Mutating a nanobody against a HicB-like antitoxin

The target is a HicB-like antitoxin of toxin-antitoxin system domain-containing protein from the Patescibacteria group.

Target sequence: MVKQLILTTKIWKEGRWFVAYSPEFEVASQGKTKEEAEKNLKIAINLFLETAKKKGTLLQILKESGFIKEKNDWLMPSIIIFPFEVKV

Starting nanobody, numbered sequentially: DVQLQASGGGSVQAGGSLRLSCVASQNIEDILILGWYRQVPGSQRERVALIIGERIKYAGSVEGRFTISRDNAKNSIYLQMNNLKPEDSAVYYCRAQIGLPYWGQGTQVTVSS

Predicted starting complex, target first:
Amino acid sequence: MVKQLILTTKIWKEGRWFVAYSPEFEVASQGKTKEEAEKNLKIAINLFLETAKKKGTLLQILKESGFIKEKNDWLMPSIIIFPFEVKV
Amino acid sequence: DVQLQASGGGSVQAGGSLRLSCVASQNIEDILILGWYRQVPGSQRERVALIIGERIKYAGSVEGRFTISRDNAKNSIYLQMNNLKPEDSAVYYCRAQIGLPYWGQGTQVTVSS
Repeated sequence: MVKQLILTTKIWKEGRWFVAYSPEFEVASQGKTKEEAEKNLKIAINLFLETAKKKGTLLQILKESGFIKEKNDWLMPSIIIFPFEVKV
Repeated sequence: DVQLQASGGGSVQAGGSLRLSCVASQNIEDILILGWYRQVPGSQRERVALIIGERIKYAGSVEGRFTISRDNAKNSIYLQMNNLKPEDSAVYYCRAQIGLPYWGQGTQVTVSS
């Protein structure tokens, strides 16, 4: 049973809309505010995972997204955030 | 419920081109995620090209050779595949997120040496 997952979110603005995207599950949503976009993304992720659970594909999807099962928990993939300077 | 119908696959010699099409049963204008994936038997599916809002991402192995596009008037998503290589052989699946992600039935692409 999956208890809690730690996920990442990329959020950016497109015109008057904020787009929120989950790289782990490749799911997106939008909203007029950053907060609304995040809320809608969480709803979309929940629906995605509940559907995967009902179809019996949840464990496969978690493994494909880089999560590793350790006894009673799912460990998130390693995430490294670092500054990188480029000339553009 | 949304139906996605993929087509345009076939056999082609290396260096050739194919254009895949995917027709949705409903309006795609407001859909944030549209894409193409591919799968070789026995392997995980692989992202080929993805539209996320106004941004497009390609797998590194196809960048510069493949172009994803959409035609909202025709409710269609396309994948133009140029300079095809044998390693591009796979079943190609289109995807649209409409609440849930929906998948087309797949179209086979076979590239001969």

All structures and effects on binding are computed, not measured, and reflect how a structure predictor judges the interface.

Problem: Could G53L/R55Y boost the binder's affinity for the target?

Solution: No, it is predicted to reduce binding. In the binder's CDR2, Gly53 grazes the target's Glu14, while Arg55 lies against the target's Trp12. The variant cannot be placed reliably, so the cause is unclear and the starting design stays.

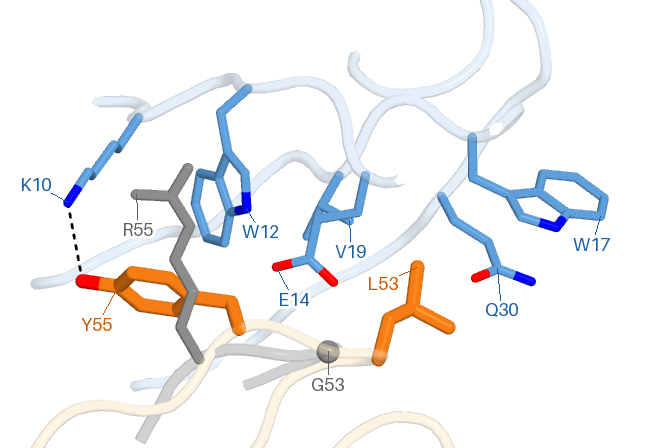
G53L/R55Y near the target's Trp12, Glu14 and Val19, with old side chains gray, new ones orange and target residues blue. The close-ups each come from a single predicted structure, whose polar contacts are dashed; some don't hold up in repeat predictions, and the text doesn't count them.

Problem: How would I33W/E54S/L100I change engagement with the target?

Solution: It is predicted to weaken engagement, with no dependable pose. The binder's Ile33, in CDR1, nestles against the target's Tyr21, Val27 and Ala28, where tryptophan may be too bulky. But Glu54 and Leu100 of the binder also touch the target, so blame cannot be assigned.

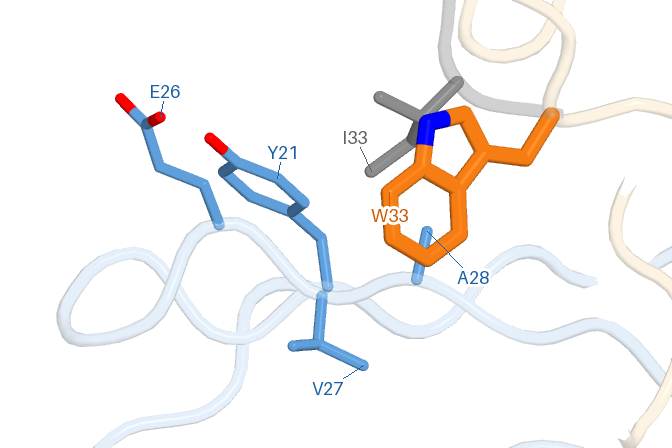
I33W beside the target's Tyr21, Val27 and Ala28.

Problem: Does I52T make this a weaker binder?

Solution: Yes, weaker by prediction, and its placement becomes uncertain. Ile52, in the binder's CDR2, rests on the target's aromatic Trp12 and Tyr21. Threonine is also branched but smaller and more polar, suggesting that these rings need hydrophobic cover.

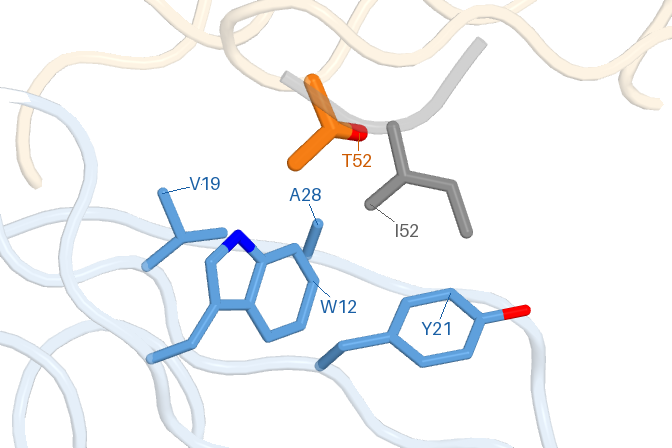
I52T beside the target's Trp12 and Tyr21.

Problem: What is E54N/L100V likely to do to binding?

Solution: Little, by prediction, and it is not kept. The binder's Asn54 retains the backbone hydrogen bond to the target's Glu14 while removing a pairing of negative charges. In CDR3, Val100 still reaches the target's helical Leu47 and Thr51. Charge relief brings no net gain here.

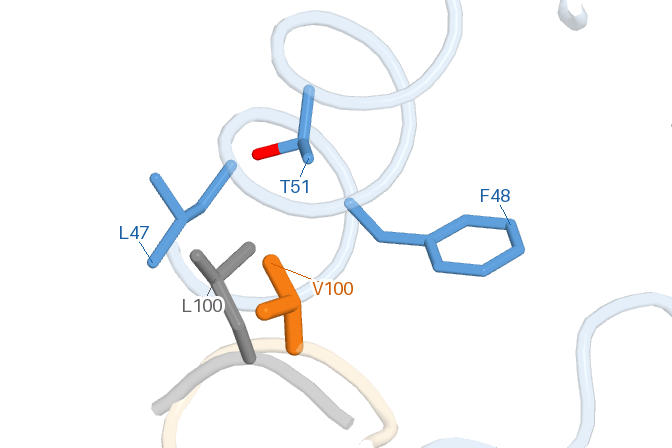
L100V beside the target's Leu47, Phe48 and Thr51.

Problem: Is L32S/R95F/Q97L harmful or helpful to the complex?

Solution: It is predicted to be harmful, and no convincing pose emerges. The binder's Leu32, in CDR1, covers the target strand from Ala28 to Gln30. Its Arg95 and Gln97, in CDR3, hydrogen-bond to the backbone of the target's Glu26 and Ala28, respectively. Phenylalanine and leucine side chains cannot make such bonds, which may explain the loss.

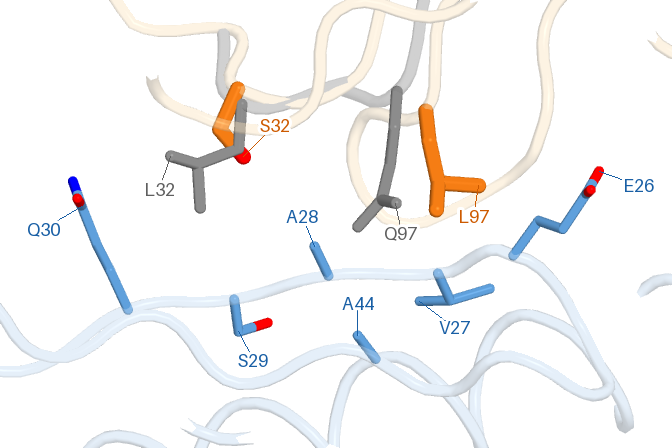
Q97L and L32S, laid onto the earlier pose, near target residues Glu26 to Gln30.

Problem: Could R95Y/Q97L/G99L boost affinity?

Solution: No, predicted binding falls, and the pose is unresolved. The binder's Gly99, in CDR3, only brushes the target's Leu47. This variant shares with the previous one the removal of Arg95 and Gln97, again hinting that their hydrogen bonds matter.

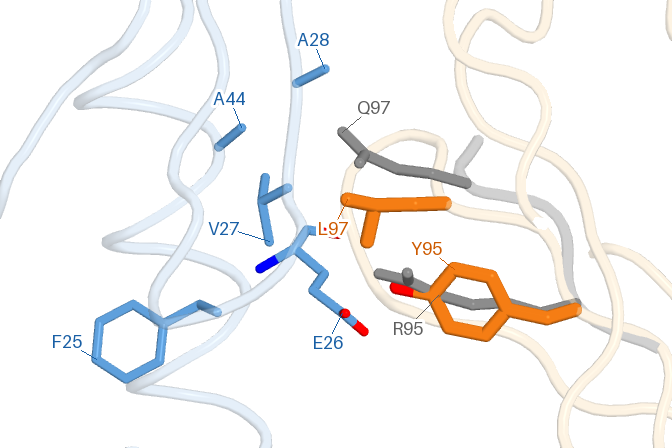
Q97L and R95Y, laid onto the earlier pose, near the target's Glu26, Val27 and Ala28.

Problem: How would Q97N change engagement?

Solution: It weakens predicted engagement, leaving no trustworthy pose. The binder's Gln97 leans on the target's Val27 while bonding to the Ala28 backbone. Asparagine keeps the amide but is one carbon shorter, so reach appears to matter as well as polarity.

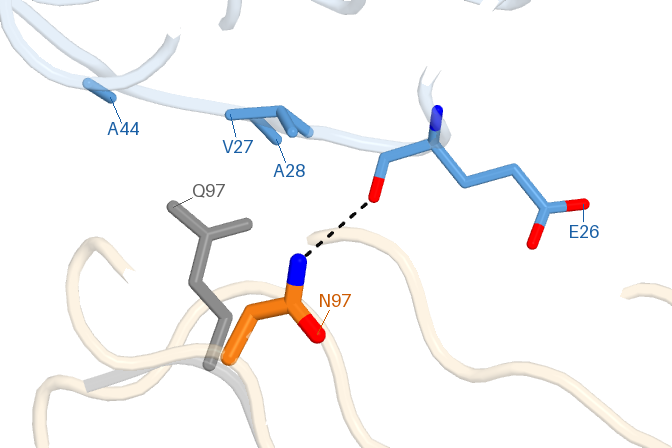
Q97N beside the target's Val27 and Ala28.

Problem: Does I52K/R55L/L100W make this a weaker binder?

Solution: Yes, it is expected to be weaker, and it cannot be positioned with confidence. The binder's Ile52 and Arg55 both contact the target's Trp12, while its Leu100 meets the helix. A charge at 52 could spoil hydrophobic packing, although the other mutations may contribute.

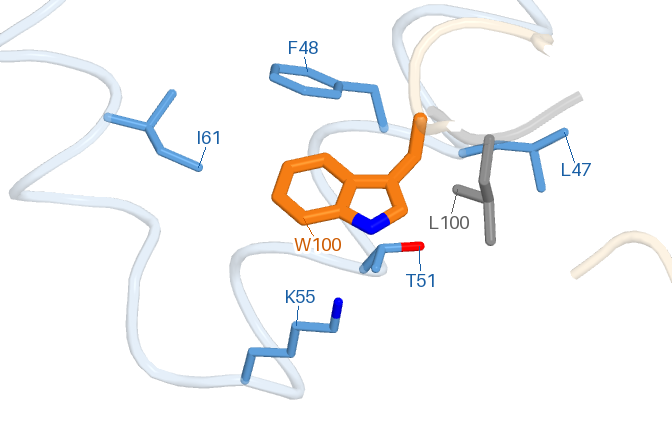
L100W beside the target's Leu47, Phe48 and Thr51.

Problem: What is I33A/L100K likely to do to binding?

Solution: It is expected to diminish it. Alanine trims the binder side chain facing the target's Tyr21, Val27 and Ala28, and lysine introduces charge where the binder met the target's Leu47. Either could be costly, but no reliable pose shows which.

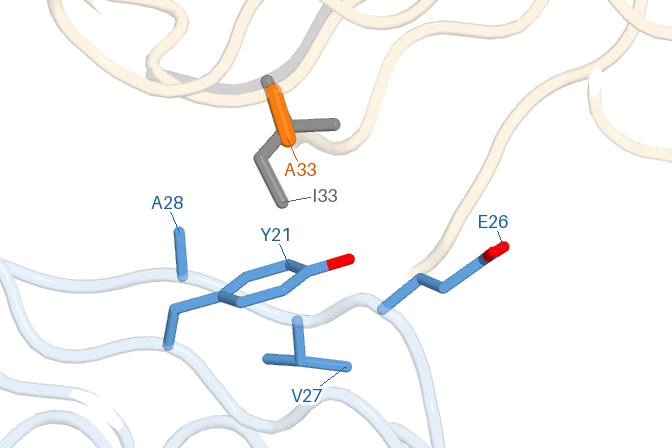
I33A beside the target's Tyr21, Val27 and Ala28.

Problem: Is I33V/E54R harmful or helpful to the complex?

Solution: Helpful, by prediction, and this becomes the best design so far. The binder's smaller Val33 touches only the target's Ala28. Its Arg54 keeps the backbone bond to the target's Glu14 and ends the like-charge pairing, though without a salt bridge. The binder's Arg95 also gains a hydrogen bond to the backbone of the target's Phe25. Charge complementarity may help, but neither mutation is isolated.

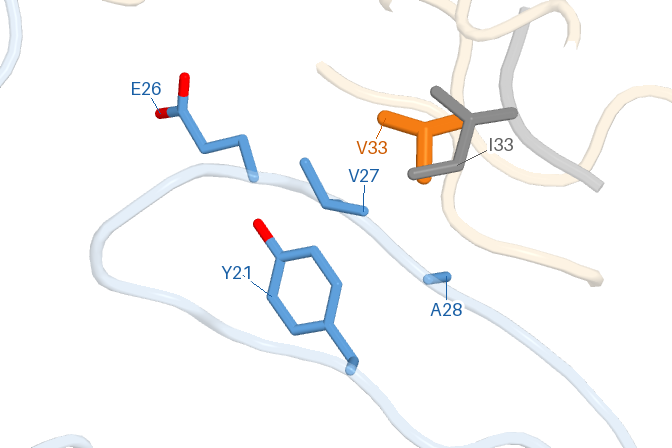
I33V beside the target's Tyr21, Val27 and Ala28.

Problem: Could V33P/Q97Y boost affinity over this new design?

Solution: No, predicted binding drops sharply, with no credible pose. The binder's Val33 and Gln97 both meet the target's Ala28. Proline constrains the backbone and tyrosine replaces a slender amide with a ring, so either could disrupt that fit.

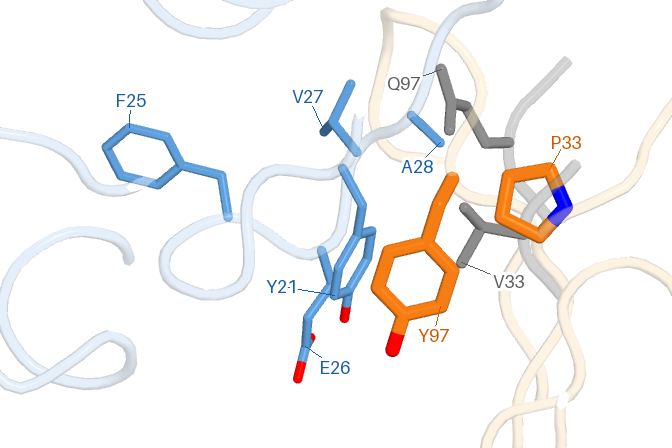
Q97Y and V33P, laid onto the earlier pose, near the target's Tyr21, Val27 and Ala28.

Problem: How would I52Q/R54Y/R55M change engagement?

Solution: It greatly weakens predicted engagement, and the binder's position is uncertain. These CDR2 residues contact the target's Trp12, Glu14 and Tyr21. The variant makes position 52 polar and removes two positive charges near an acidic residue, and both are plausible costs.

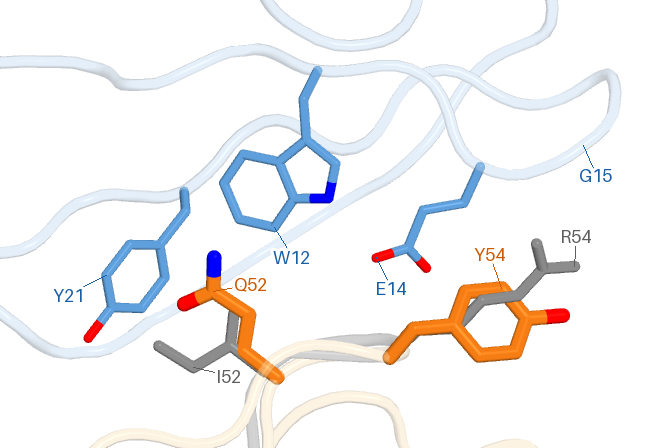
I52Q and R54Y, laid onto the earlier pose, near the target's Trp12, Glu14 and Tyr21.

Problem: Does I52D/R95I make this a weaker binder?

Solution: Yes, far weaker by prediction, without a dependable pose. Aspartate puts charge where the binder covered the target's Trp12 and Tyr21. Isoleucine cannot reproduce the hydrogen bonds from the binder's Arg95 to the target's Phe25 and Glu26 backbone. Two apparent anchors are probably lost together.

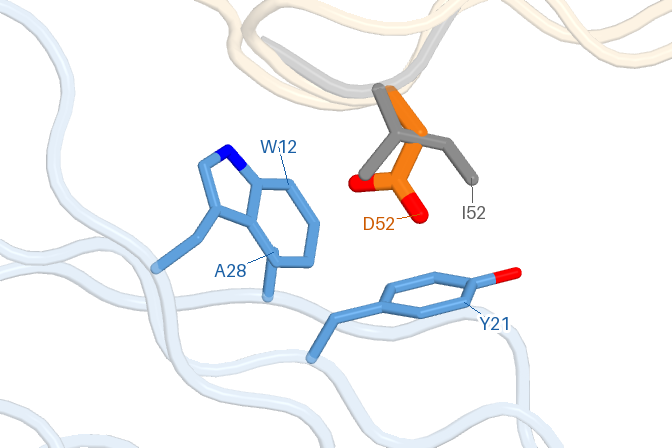
I52D, laid onto the earlier pose, near the target's Trp12 and Tyr21.

Problem: What is L32Q/G53F/L100G likely to do to binding?

Solution: Little change is predicted, so the I33V/E54R design stays. The binder's Gln32 retains only Ala28 among its target contacts, while its Phe53 spreads over the target's Val19 and Ala28 to Gln30. Gly100 in the binder merely skims the helix, and its framework Arg45 gains a salt bridge with the target's Glu64. Gains and losses may cancel.

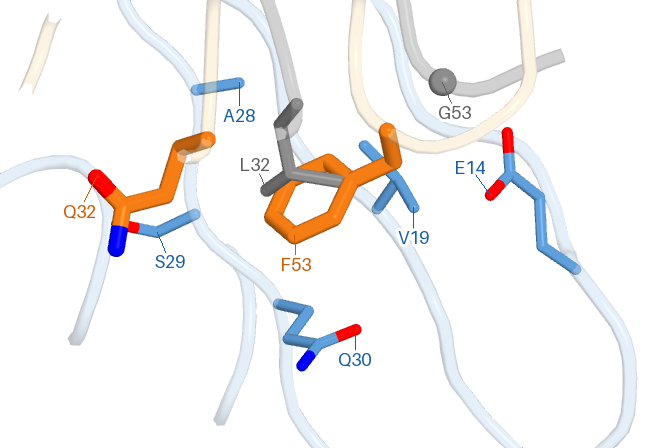
G53F and L32Q near the target's Val19, Ala28, Ser29 and Gln30.

Problem: Is G53L alone harmful or helpful to the complex?

Solution: Harmful, as modelled, and it is dropped. The binder's Leu53 presses on the target's Glu14, which glycine only grazed, and its Leu50 loses contact with the target's Glu26. Unlike phenylalanine, leucine sets its hydrophobic bulk against an acidic residue without reaching the target's Val19, perhaps a poor trade.

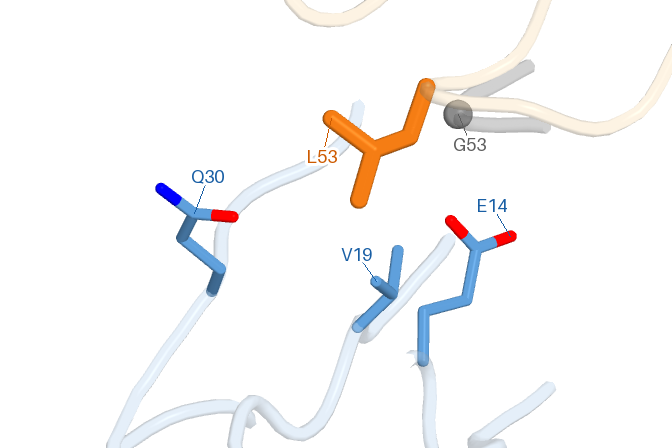
G53L beside the target's Glu14, Val19 and Gln30.

Problem: Could P101V boost affinity?

Solution: Yes, it is predicted to boost binding, and it joins the best design so far. Valine in the binder's CDR3 meets the target's Phe48 just as proline did, while the neighboring Leu100 loses contact with the target's Thr51. The contacts do not explain the gain, though a freer backbone might.

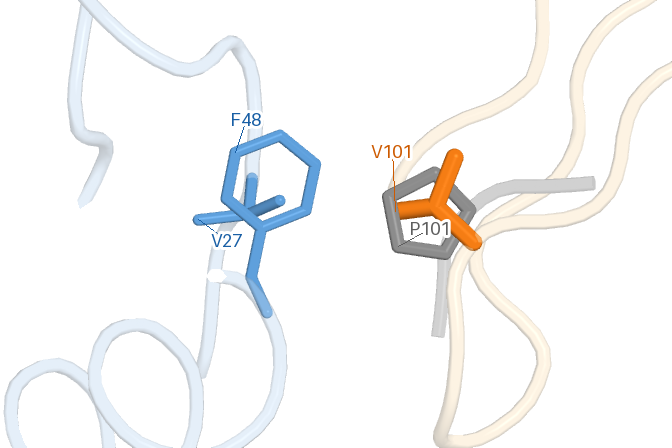
P101V beside the target's Val27 and Phe48.

Problem: How would L32N/G53R/G99L change engagement?

Solution: It strengthens predicted engagement and is kept. The binder's Asn32 trades broader packing for a hydrogen bond to the backbone of the target's Ala28. Its Arg53 reaches the target's Val19 and hydrogen-bonds to Gln30, while its Leu99 settles against the target's Ala44 and Leu47. The binder's Arg54 now forms a salt bridge with the target's Glu14. Polar groups suit the strand and leucine suits the hydrophobic helix face, but the credit cannot be divided.

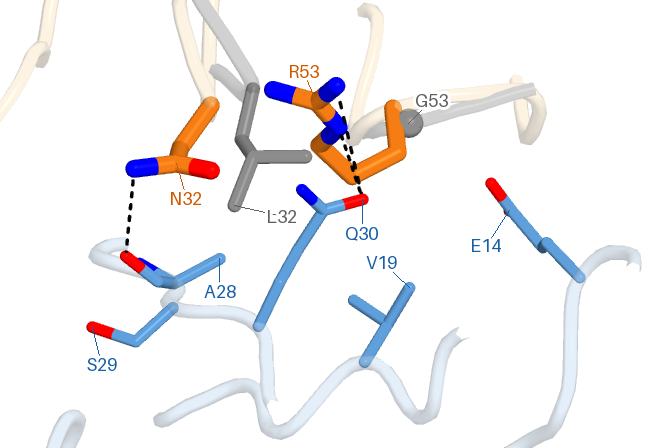
L32N and G53R near the target's Glu14, Val19, Ala28 and Gln30.

The best design overall carries L32N/I33V/G53R/E54R/G99L/P101V. It is predicted to bind far better than the starting design, with moderate confidence in the modelled interface.

Final sequence: DVQLQASGGGSVQAGGSLRLSCVASQNIEDINVLGWYRQVPGSQRERVALIIRRRIKYAGSVEGRFTISRDNAKNSIYLQMNNLKPEDSAVYYCRAQILLVYWGQGTQVTVSS

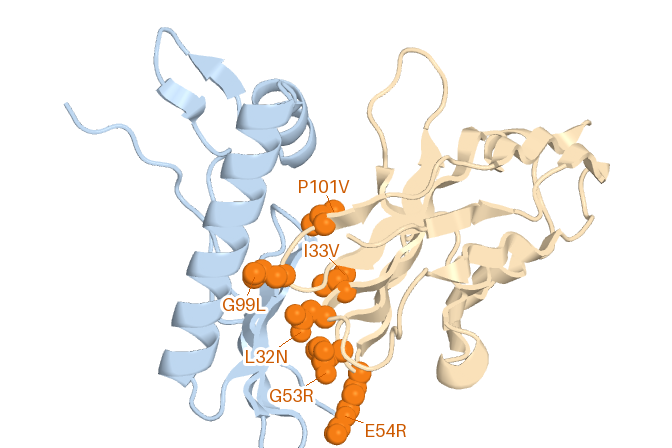
The final complex, with the target pale blue, the binder pale orange and mutated side chains as orange spheres.

The predictions favor a binder that hydrogen-bonds to the target's backbone around Phe25 to Ala28, using Arg95, Gln97 and Asn32, with compact Val33 alongside. They favor hydrophobic Ile52 against the target's Trp12 and Tyr21, and Leu99, Leu100 and Val101 against its Ala44, Leu47 and Phe48, although position 100 can shrink in some combinations. Arginines at binder positions 54, 47 and 45 complement the target's Glu14, Glu26 and Glu64, respectively, while Arg53 reaches its Gln30 and Arg55 lies on its Trp12.

The predictions argue against polar or charged residues at binder position 52, leucine at 53, and even a slight shortening of Gln97. Replacing the binder's Arg55 or Arg95, or putting tryptophan, alanine or proline at 33, also looks risky, though those mutations appear only in combinations.